# A nanobody against a Chloroflexota thioredoxin family protein

The site on this thioredoxin family protein, from a Chloroflexota bacterium, posed a problem of mixed chemistry. Spread across helix, strand and loops, it placed apolar side chains beside charged and polar groups. A nanobody (VHH) had to cover the former without leaving the latter buried and unpaired.

Target sequence: MDIELLYFDGCPSWQHTLADLQALLAEAGRDDEVRLVKVDSMDAAERLRFLGSPTVRVDGRDVESGIPAEGYGMECRLYWVDGKPAGTPPREWLARAIAAG

Starting binder: QVQLVESGGGSVQAGGSLRLSCAASGSTSSITLMGWYRQAPGKQRELVAAITTAGRTNYADFVKGRFTISRDNAKNTVYLQMNSLKPEDTAVYYCKAENVFKPYRTDEDEYWGQGTQVTVSS

Predicted complex (target, then binder):
């Protein structure tokens, strides 16, 4: 299972997401490593289709359903769950992605 | 240490327009998301629209292109342009400002305005 965490230094919330991923892998009895990918240029953001920090991919698929094919950039990524904003993907989405892998 | 002042509410006939303003003052450098919520009598407060400091917007489904959120970074002010107003839009509208990108969540990283009444007559 290939787990990528893409991040931008200006948006430090990715550390919370890393902690969530590591906890979920341990709970599942897995020793997979989370691969950290730093996005440090607009060229990299476009090449990697980076919707903002943090972005999590499991086997190349974003943990959020129905993501747009545009709006890539070196910025913080806003997540909306049940009408509530967050700066990180909810733990439930991460758990679901890990279970499917 | 962030104060939010809403203005622009009032009464209009159905089909009319209003523009709400929310000016933020104080220690605003940590605010990364501002938005509008509304609450009708006997209902829960619900999102209307929000905008990040980078200009990314999010709208509730019921807006259906009738409302537009915008911001003036120089004035630390967000606006909600409300067009094609309907009686069901009648509510108190609240401005919210928050540090949504903080790495560890706390419910105390948010600020609310006093609310401004919007009344839409049929």
């Amino acid at each position: 299972m290939d787990i990528e965490l893409l991040y931008f230094d200006g948006c430090p919330s990715w550390q919370h997401t890393l902690a969530d991923l590591q906890a979920l892998l341990a709970e599942a009895g897995r020793d997979d490593e989370v691969r950290l990918v730093k996005v440090d240029s607009m060229d990299a953001a476009e090449r990697l289709r980076f919707l903002g920090s943090p972005t999590v991919r499991v086997d190349g698929r974003d943990v959020e359903s129905g993501i747009p094919a545009e709006g890539y950039g070196m910025e913080c990524r806003l997540y909306w769950v049940d009408g509530k904003p967050a700066g990180t993907p909810p733990r439930e989405w991460l758990a679901r992605a890990i279970a499917a892998g | 240490q962030v104060q939010l002042v809403e203005s622009g509410g009032g009464s209009v006939q159905a089909g009319g327009s209003l523009r709400l303003s929310c000016a933020a003052s104080g220690s605003t450098s940590s605010i990364t998301l501002m938005g509008w919520y509304r609450q009708a009598p006997g209902k829960q407060r619900e999102l209307v629209a929000a905008i990040t400091t980078a200009g990314r917007t999010n709208y509730a489904d019921f807006v259906k292109g009738r409302f537009t959120i915008s911001r003036d970074n120089a004035k630390n002010t967000v606006y909600l342009q409300m067009n094609s107003l309907k009686p069901e839009d009648t509510a108190v509208y609240y401005c919210k400002a928050e540090n949504v990108f903080k790495p560890y969540r706390t419910d105390e990283d948010e600020y609310w305005g006093q609310g401004t009444q919007v009344t839409v007559s049929s």

Residues are numbered sequentially along each chain, not by an antibody scheme. Every structure and outcome here was predicted by computer, and none was measured in an assay. Each trial mutated the template, meaning the best binder up to that point, and was compared with it.

## The target's strand and loop surface

Trial 1 made N58Y in CDR2, where the asparagine lay against the target's W80. The predicted binding outlook was neutral, and the template stood. Tyrosine reached target L78 as well as W80, but the wider coverage brought no evident gain in this background.

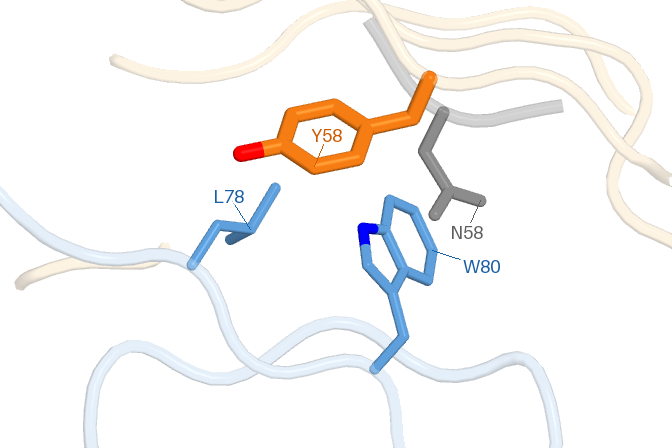
N58Y beside target L78 and W80, with the old side chain gray, the new one orange and target residues blue. Dashes in these pictures mark polar contacts in a single prediction; only those that persist from model to model count as bonds in the text.

Trial 2 replaced the same asparagine with arginine, N58R. Carrying it, the binder was predicted to attach about as firmly, so it was not adopted. Arginine also rested on target W80, apparently an even exchange.

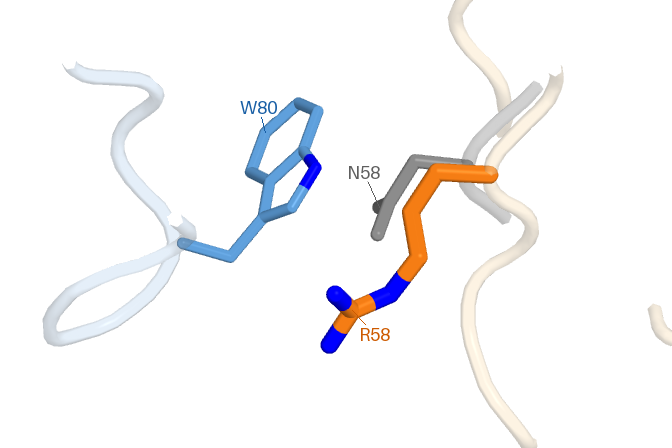
N58R beside target W80.

Trial 3 made V100I in CDR3. The valine touched target L78, P85 and A86, and its backbone hydrogen-bonded to that of G87. Computationally, the variant bound less well than the template, and valine stayed. Isoleucine kept the packing but lost the G87 bond. Binder F101 gained a backbone bond to target S13, while binder R56 lost its bond to target G71. The extra carbon may have nudged the loop out of register.

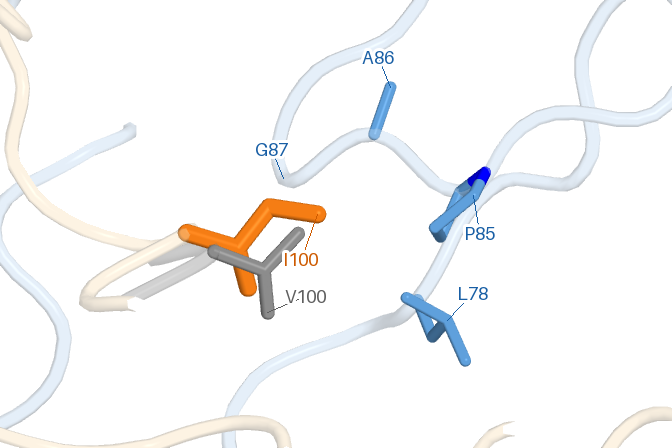
V100I with target L78, P85, A86 and G87.

Trial 4 made R56K in CDR2. The arginine lay against target E75, formed a salt bridge with it and hydrogen-bonded to the G71 backbone. The modelled outlook for binding was neutral, and arginine remained. Lysine kept only the salt bridge, suggesting that the other contacts added little.

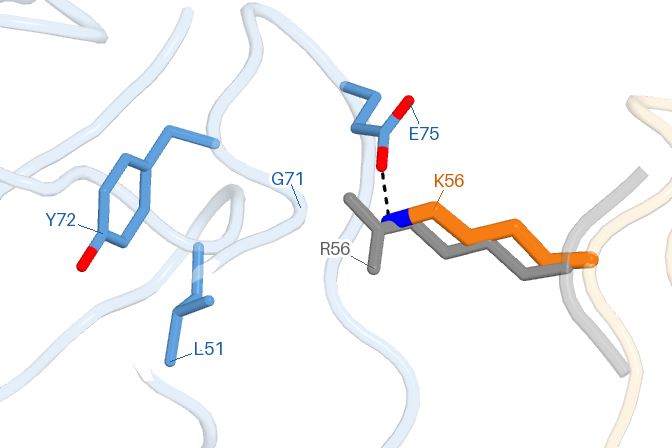
R56K near target G71, Y72 and E75.

## CDR3 and CDR2 across the site

Trial 5 combined E98D, F101W and Y104W in CDR3. E98 only grazed target P85, F101 sat against C76, L78 and G87, and Y104 had no lasting contact. With all three mutations, the binder was expected to attach more firmly, and it became the template.

D98 made no steady contact, and binder V100 lost touch with target P85. W101 kept the phenylalanine's partners, added packing on target S13 and R77, and hydrogen-bonded to both their backbones. W104 reached Q15 and H16 on the target's helix. Indole offers a broad face and an NH donor, plausibly suiting this mixed surface, but no single mutation could be credited.

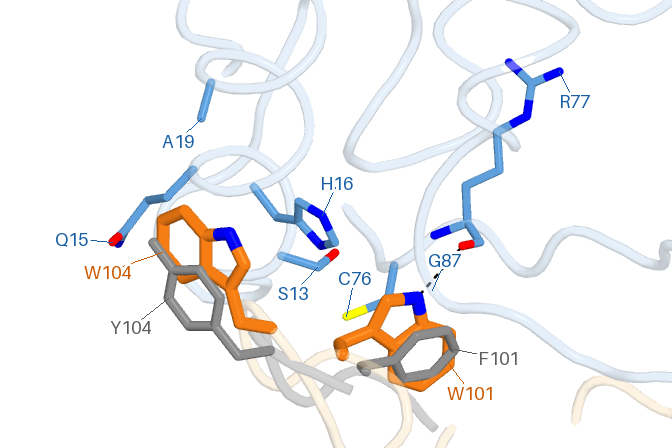
F101W and Y104W with target S13, Q15, H16, A19, C76, R77 and G87.

Trial 6 returned to N58Y, replacing the asparagine against target W80 in the new template. In the computation, this variant bound better and was carried forward. Tyrosine again covered target L78 and W80, and the backbone of binder W104 gained a hydrogen bond to target H16. Since the same mutation had been neutral earlier, its value probably depended on how the altered CDR3 seated the binder.

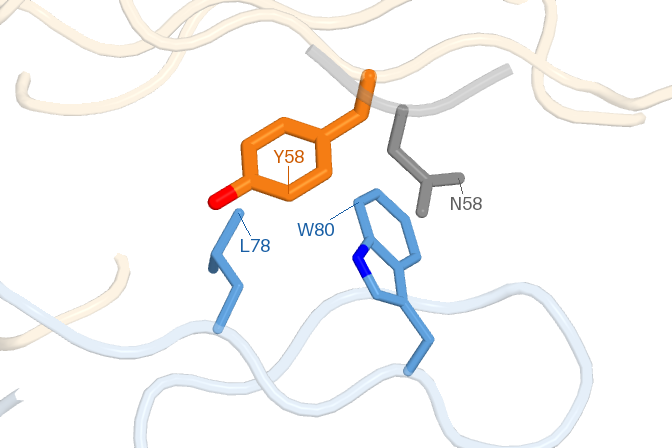
N58Y against target L78 and W80.

Trial 7 made Y58R, removing the ring that spanned target L78 and W80. Its predicted binding outlook was negative, so tyrosine stayed. Arginine touched only W80, as asparagine had. With this CDR3, covering both apolar residues appeared to matter.

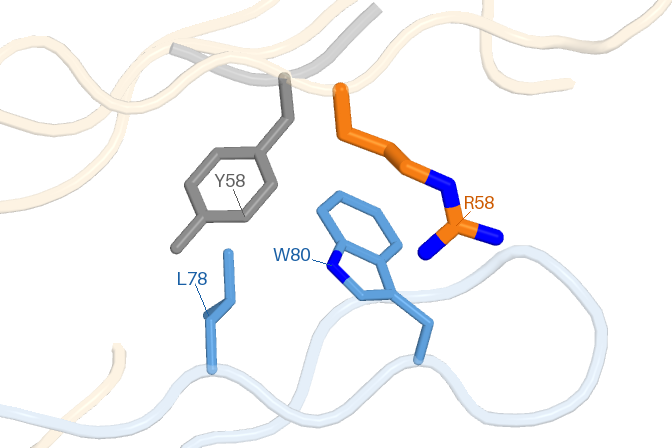
Y58R with target L78 and W80.

Trial 8 made E110Q at a CDR3 position with no stable target contact. The binder carrying it was modelled as attaching more firmly and became the template. Glutamine made no steady contact either. However, binder V100 regained target P85, binder R105 formed a hydrogen bond to the P85 backbone, and binder W104 left target Q15. The effect looked indirect: removing a negative charge may have reshaped the loop or freed R105 to face the target.

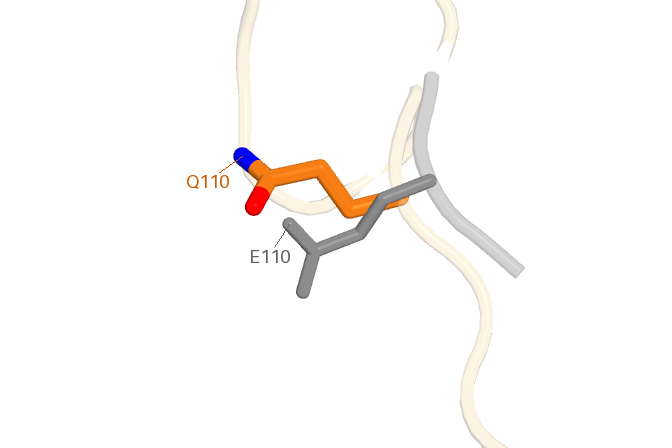
E110Q, with no target residue near enough to be drawn.

## CDR3 and CDR1 between helix and strand

Trial 9 made R105L, replacing the CDR3 arginine bonded to the backbone of target P85. Computationally, it bound far less well than the template and was dropped. No reliable pose emerged, so its contacts could not be read. Leucine has no side-chain donor for a backbone carbonyl, which was one possible cause.

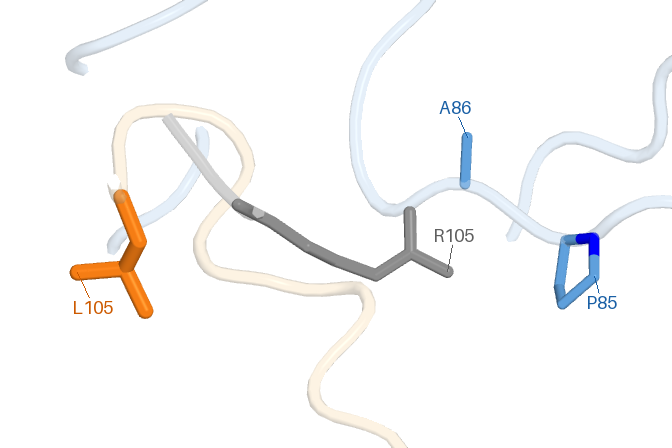
R105L laid onto the template's pose, near target P85 and A86.

Trial 10 exchanged that arginine, with its bond to target P85, for tyrosine: R105Y. The computed binding outlook was strongly negative, and arginine was kept. Tyrosine found no steady partner. Binder W104 moved onto target Q15, losing A19 and its hydrogen bond to H16. A hydroxyl on a rigid ring apparently could not replace arginine's flexible reach and charge.

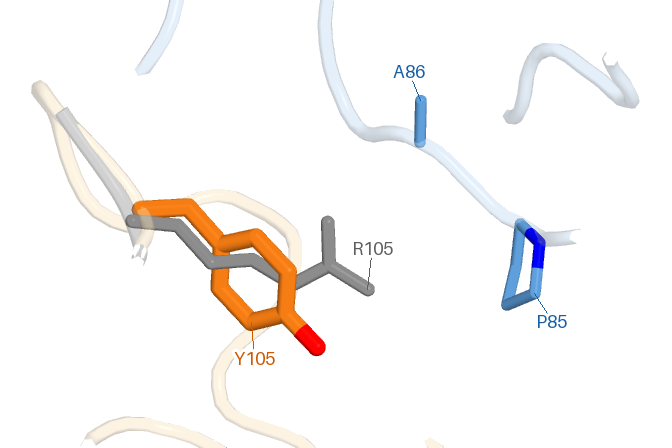
R105Y near target P85 and A86.

Trial 11 made W101K. The tryptophan touched target S13, C76, R77, L78 and G87, with hydrogen bonds to the S13 and R77 backbones. Carrying lysine, the binder was predicted to attach much less firmly, and the template stood. Lysine touched only C76. Binder V100 lost target A86 and its G87 bond, and binder W104 lost its bond to target H16. New contacts, from binder L33 to target W80 and binder Y37 to the target's G83 backbone, did not compensate. A slim, charged chain probably could not fill the space that seated the loop.

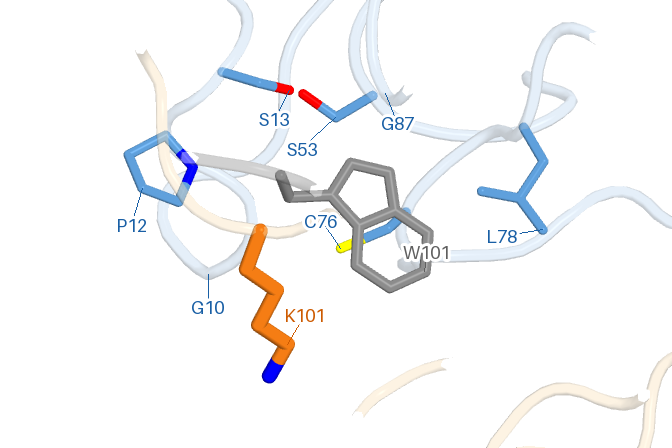
W101K among target P12, S13, C76, L78 and G87.

Trial 12 made W104L, replacing a residue that lay on target H16 and A19 and bonded to H16 through its backbone. In the model, binding compared very unfavorably with the template, which was retained. Leucine had no lasting contact. Binder V100 lost its bond to target G87, and binder W101 came away from target S13. The large ring seemed to support the surrounding loop as well as cover the helix.

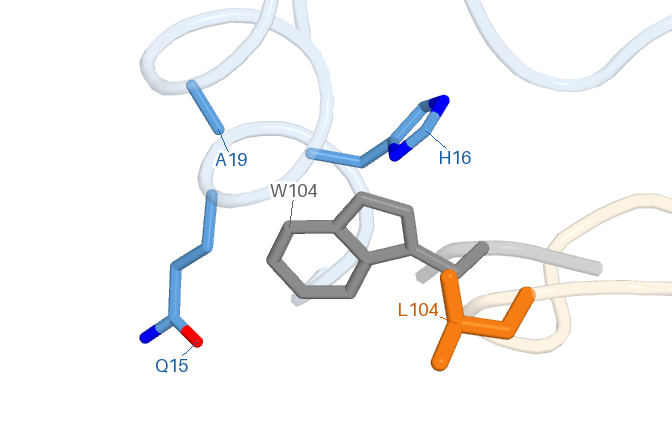
W104L near target Q15, H16 and A19.

Trial 13 made P103T, where the CDR3 proline rested on target P12. The predicted outlook for binding was strongly negative, so proline stayed. The variant could not be placed on the target with confidence. Proline restricts the backbone, and threonine may have loosened the turn between the tryptophans.

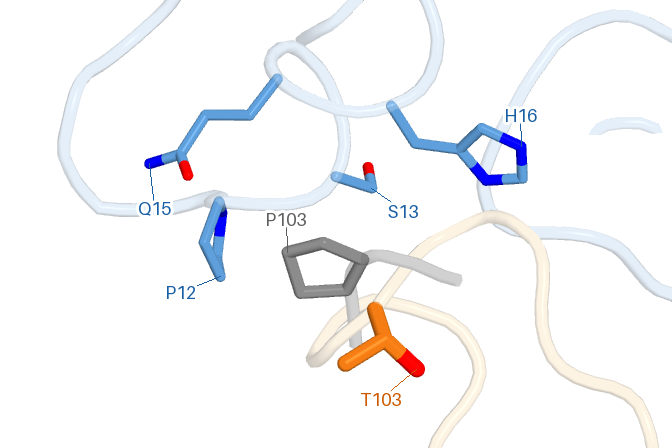
P103T laid onto the template's pose, near target P12, S13, Q15 and H16.

Trial 14 made L33M in CDR1, where leucine touched target L78 and P85. With methionine, the binder was expected to attach less firmly, and leucine was kept. Methionine had the same partners, while binder P103 and W104 added target S13 and Q15, respectively. The contacts did not explain the loss, though methionine's flexibility may have carried a cost.

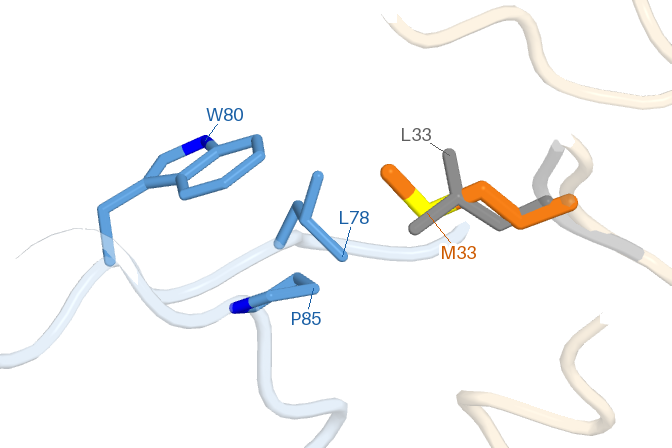
L33M with target L78, W80 and P85.

Trial 15 made W104D, removing the ring that covered target H16 and A19. Computationally, the variant bound far worse than the template and was set aside. Aspartate made no steady contact, and the binder lost the same links to target G87 and S13 as with leucine. That an apolar and a charged replacement behaved alike pointed to the missing ring as the cause.

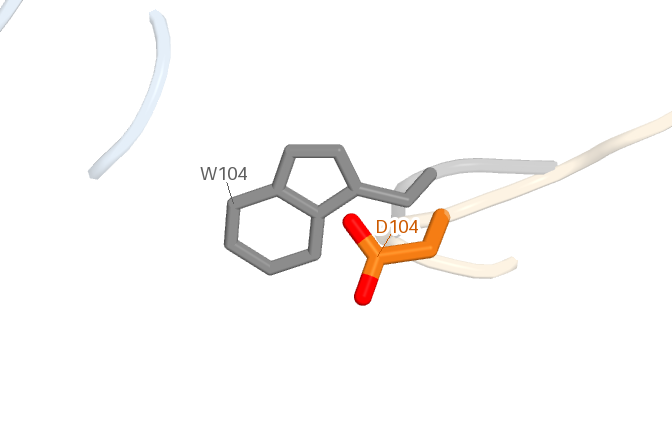
W104D with the template laid onto the variant's pose and no target residue near enough to be drawn.

## CDR2 and CDR3 contacts in combination

Trial 16 combined T52Q in CDR2 with W101Q and R105I. T52 had no stable contact, W101 spanned target S13, C76 to L78 and G87, and R105 bonded to the P85 backbone. The modelled binding outlook was strongly negative, and none was adopted.

Q52 bonded to the backbone of target C76 and touched L78, and I105 lay on P85, but Q101 only brushed G10, P12 and S13. Binder V100 and W104 lost their hydrogen bonds, and binder P103 slid from target P12 to H16. Earlier trials made positions 101 and 105 the likely causes, leaving the worth of T52Q unknown.

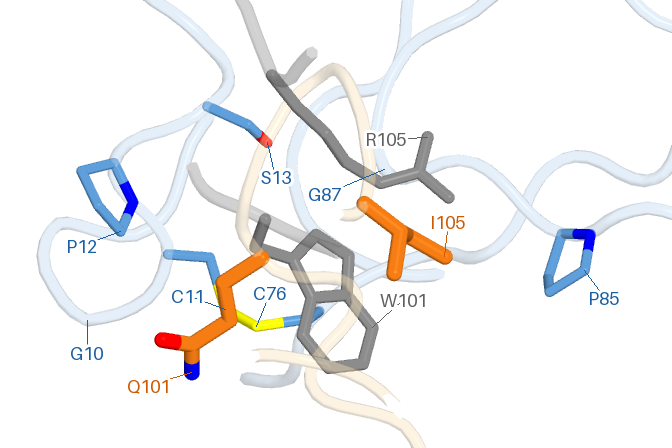
W101Q and R105I near target G10, P12, S13, C76, P85 and G87.

Trial 17 combined W101F, P103I and W104Y. The old residues covered the target's C76 to L78 loop and S13, its P12, and its H16 and A19, respectively. Carrying these mutations, the binder was predicted to attach less firmly, so the template held.

F101 kept target C76, R77, L78 and G87 but lost S13 and both hydrogen bonds. I103 touched target Q15 and H16, Y104 only packed on H16, and binder R56 regained its bond to target G71. Retaining aromatic rings may explain why the loss was milder than with earlier replacements at these positions, though the effects could not be separated.

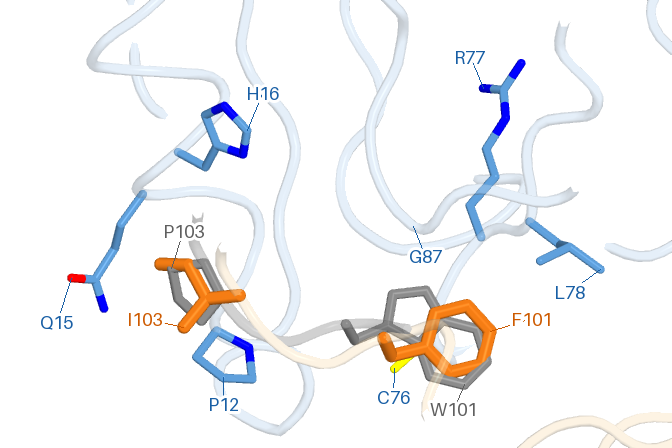
W101F and P103I with target P12, Q15, H16, C76, R77, L78 and G87.

Trial 18 combined R56W, Y58G and R105V, at the residues engaging target E75, L78 with W80, and P85, respectively. In the computation, the variant bound far less well and was discarded. It gave no trustworthy pose. Removing a salt bridge, an aromatic ring and a hydrogen-bond donor together left the cause unresolved.

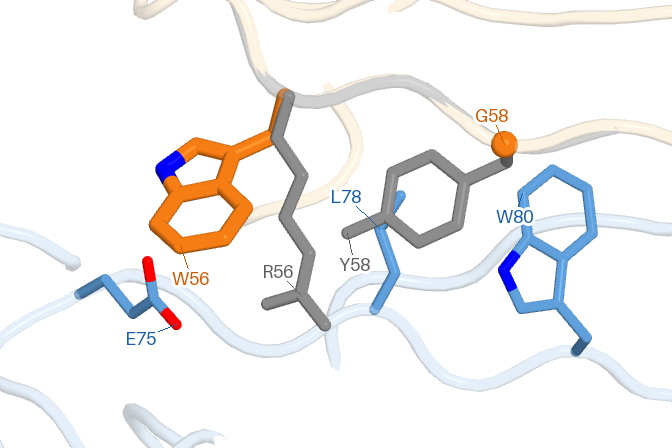
R56W and Y58G laid onto the template's pose, near target E75, L78 and W80.

Trial 19 combined R56G, Y58S and V100I. R56 paired with target E75, Y58 covered L78 and W80, and V100 touched L78, P85 and A86 while bonding to G87. The predicted binding outlook was strongly negative, and the template remained. No dependable pose was found. Stripping CDR2 of its reach plausibly compounded the penalty seen earlier for V100I.

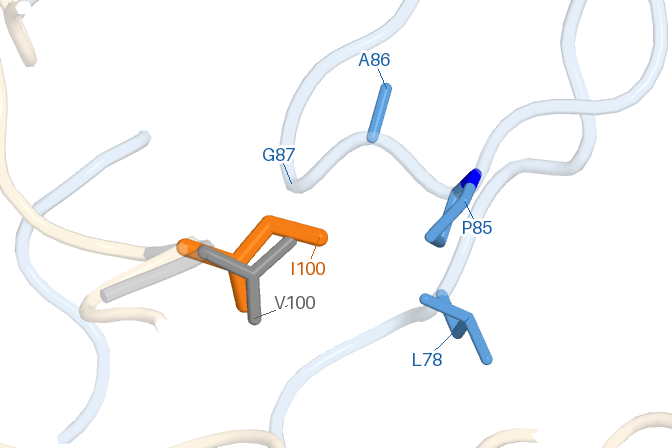
V100I with target L78, P85, A86 and G87.

## The whole interface

The best design came from trial 8 and carried N58Y, E98D, F101W, Y104W and E110Q. It was predicted to bind far better than the starting nanobody, with a confidently modelled interface.

Final binder: QVQLVESGGGSVQAGGSLRLSCAASGSTSSITLMGWYRQAPGKQRELVAAITTAGRTYYADFVKGRFTISRDNAKNTVYLQMNSLKPEDTAVYYCKADNVWKPWRTDEDQYWGQGTQVTVSS

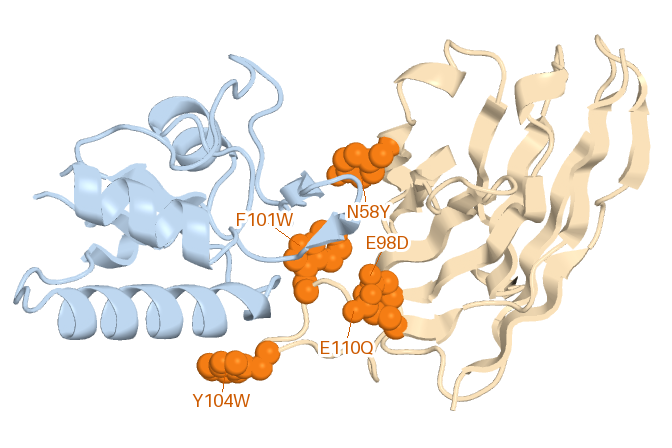
The final complex, with the target pale blue, the binder pale orange and side chains that differ from the start as orange spheres.

The predictions favored a CDR3 that joined the target's helix to its loops and strand. That meant tryptophan at binder position 101 to span target S13 and C76 to L78, proline at 103 against P12, and tryptophan at 104 over H16 and A19. Valine at 100 preserved the backbone bond to target G87, and arginine at 105 bonded to the P85 backbone, helped, it seemed, by neutral glutamine at 110.

Around target L78, W80 and P85, they favored apolar cover from leucine at binder position 33 and, with the improved CDR3, tyrosine at 58. The binder's framework L47 also lay on W80 but was never varied. Target E75 paired with a positive residue at binder position 56, where lysine matched arginine in the starting background.

The predictions argued against smaller or charged replacements for either tryptophan, replacing P103 or R105, lengthening the side chains at 33 or 100, and shrinking 56 and 58 together. A kept or added contact was not enough by itself: the favored designs also preserved the hydrogen bonds along CDR3.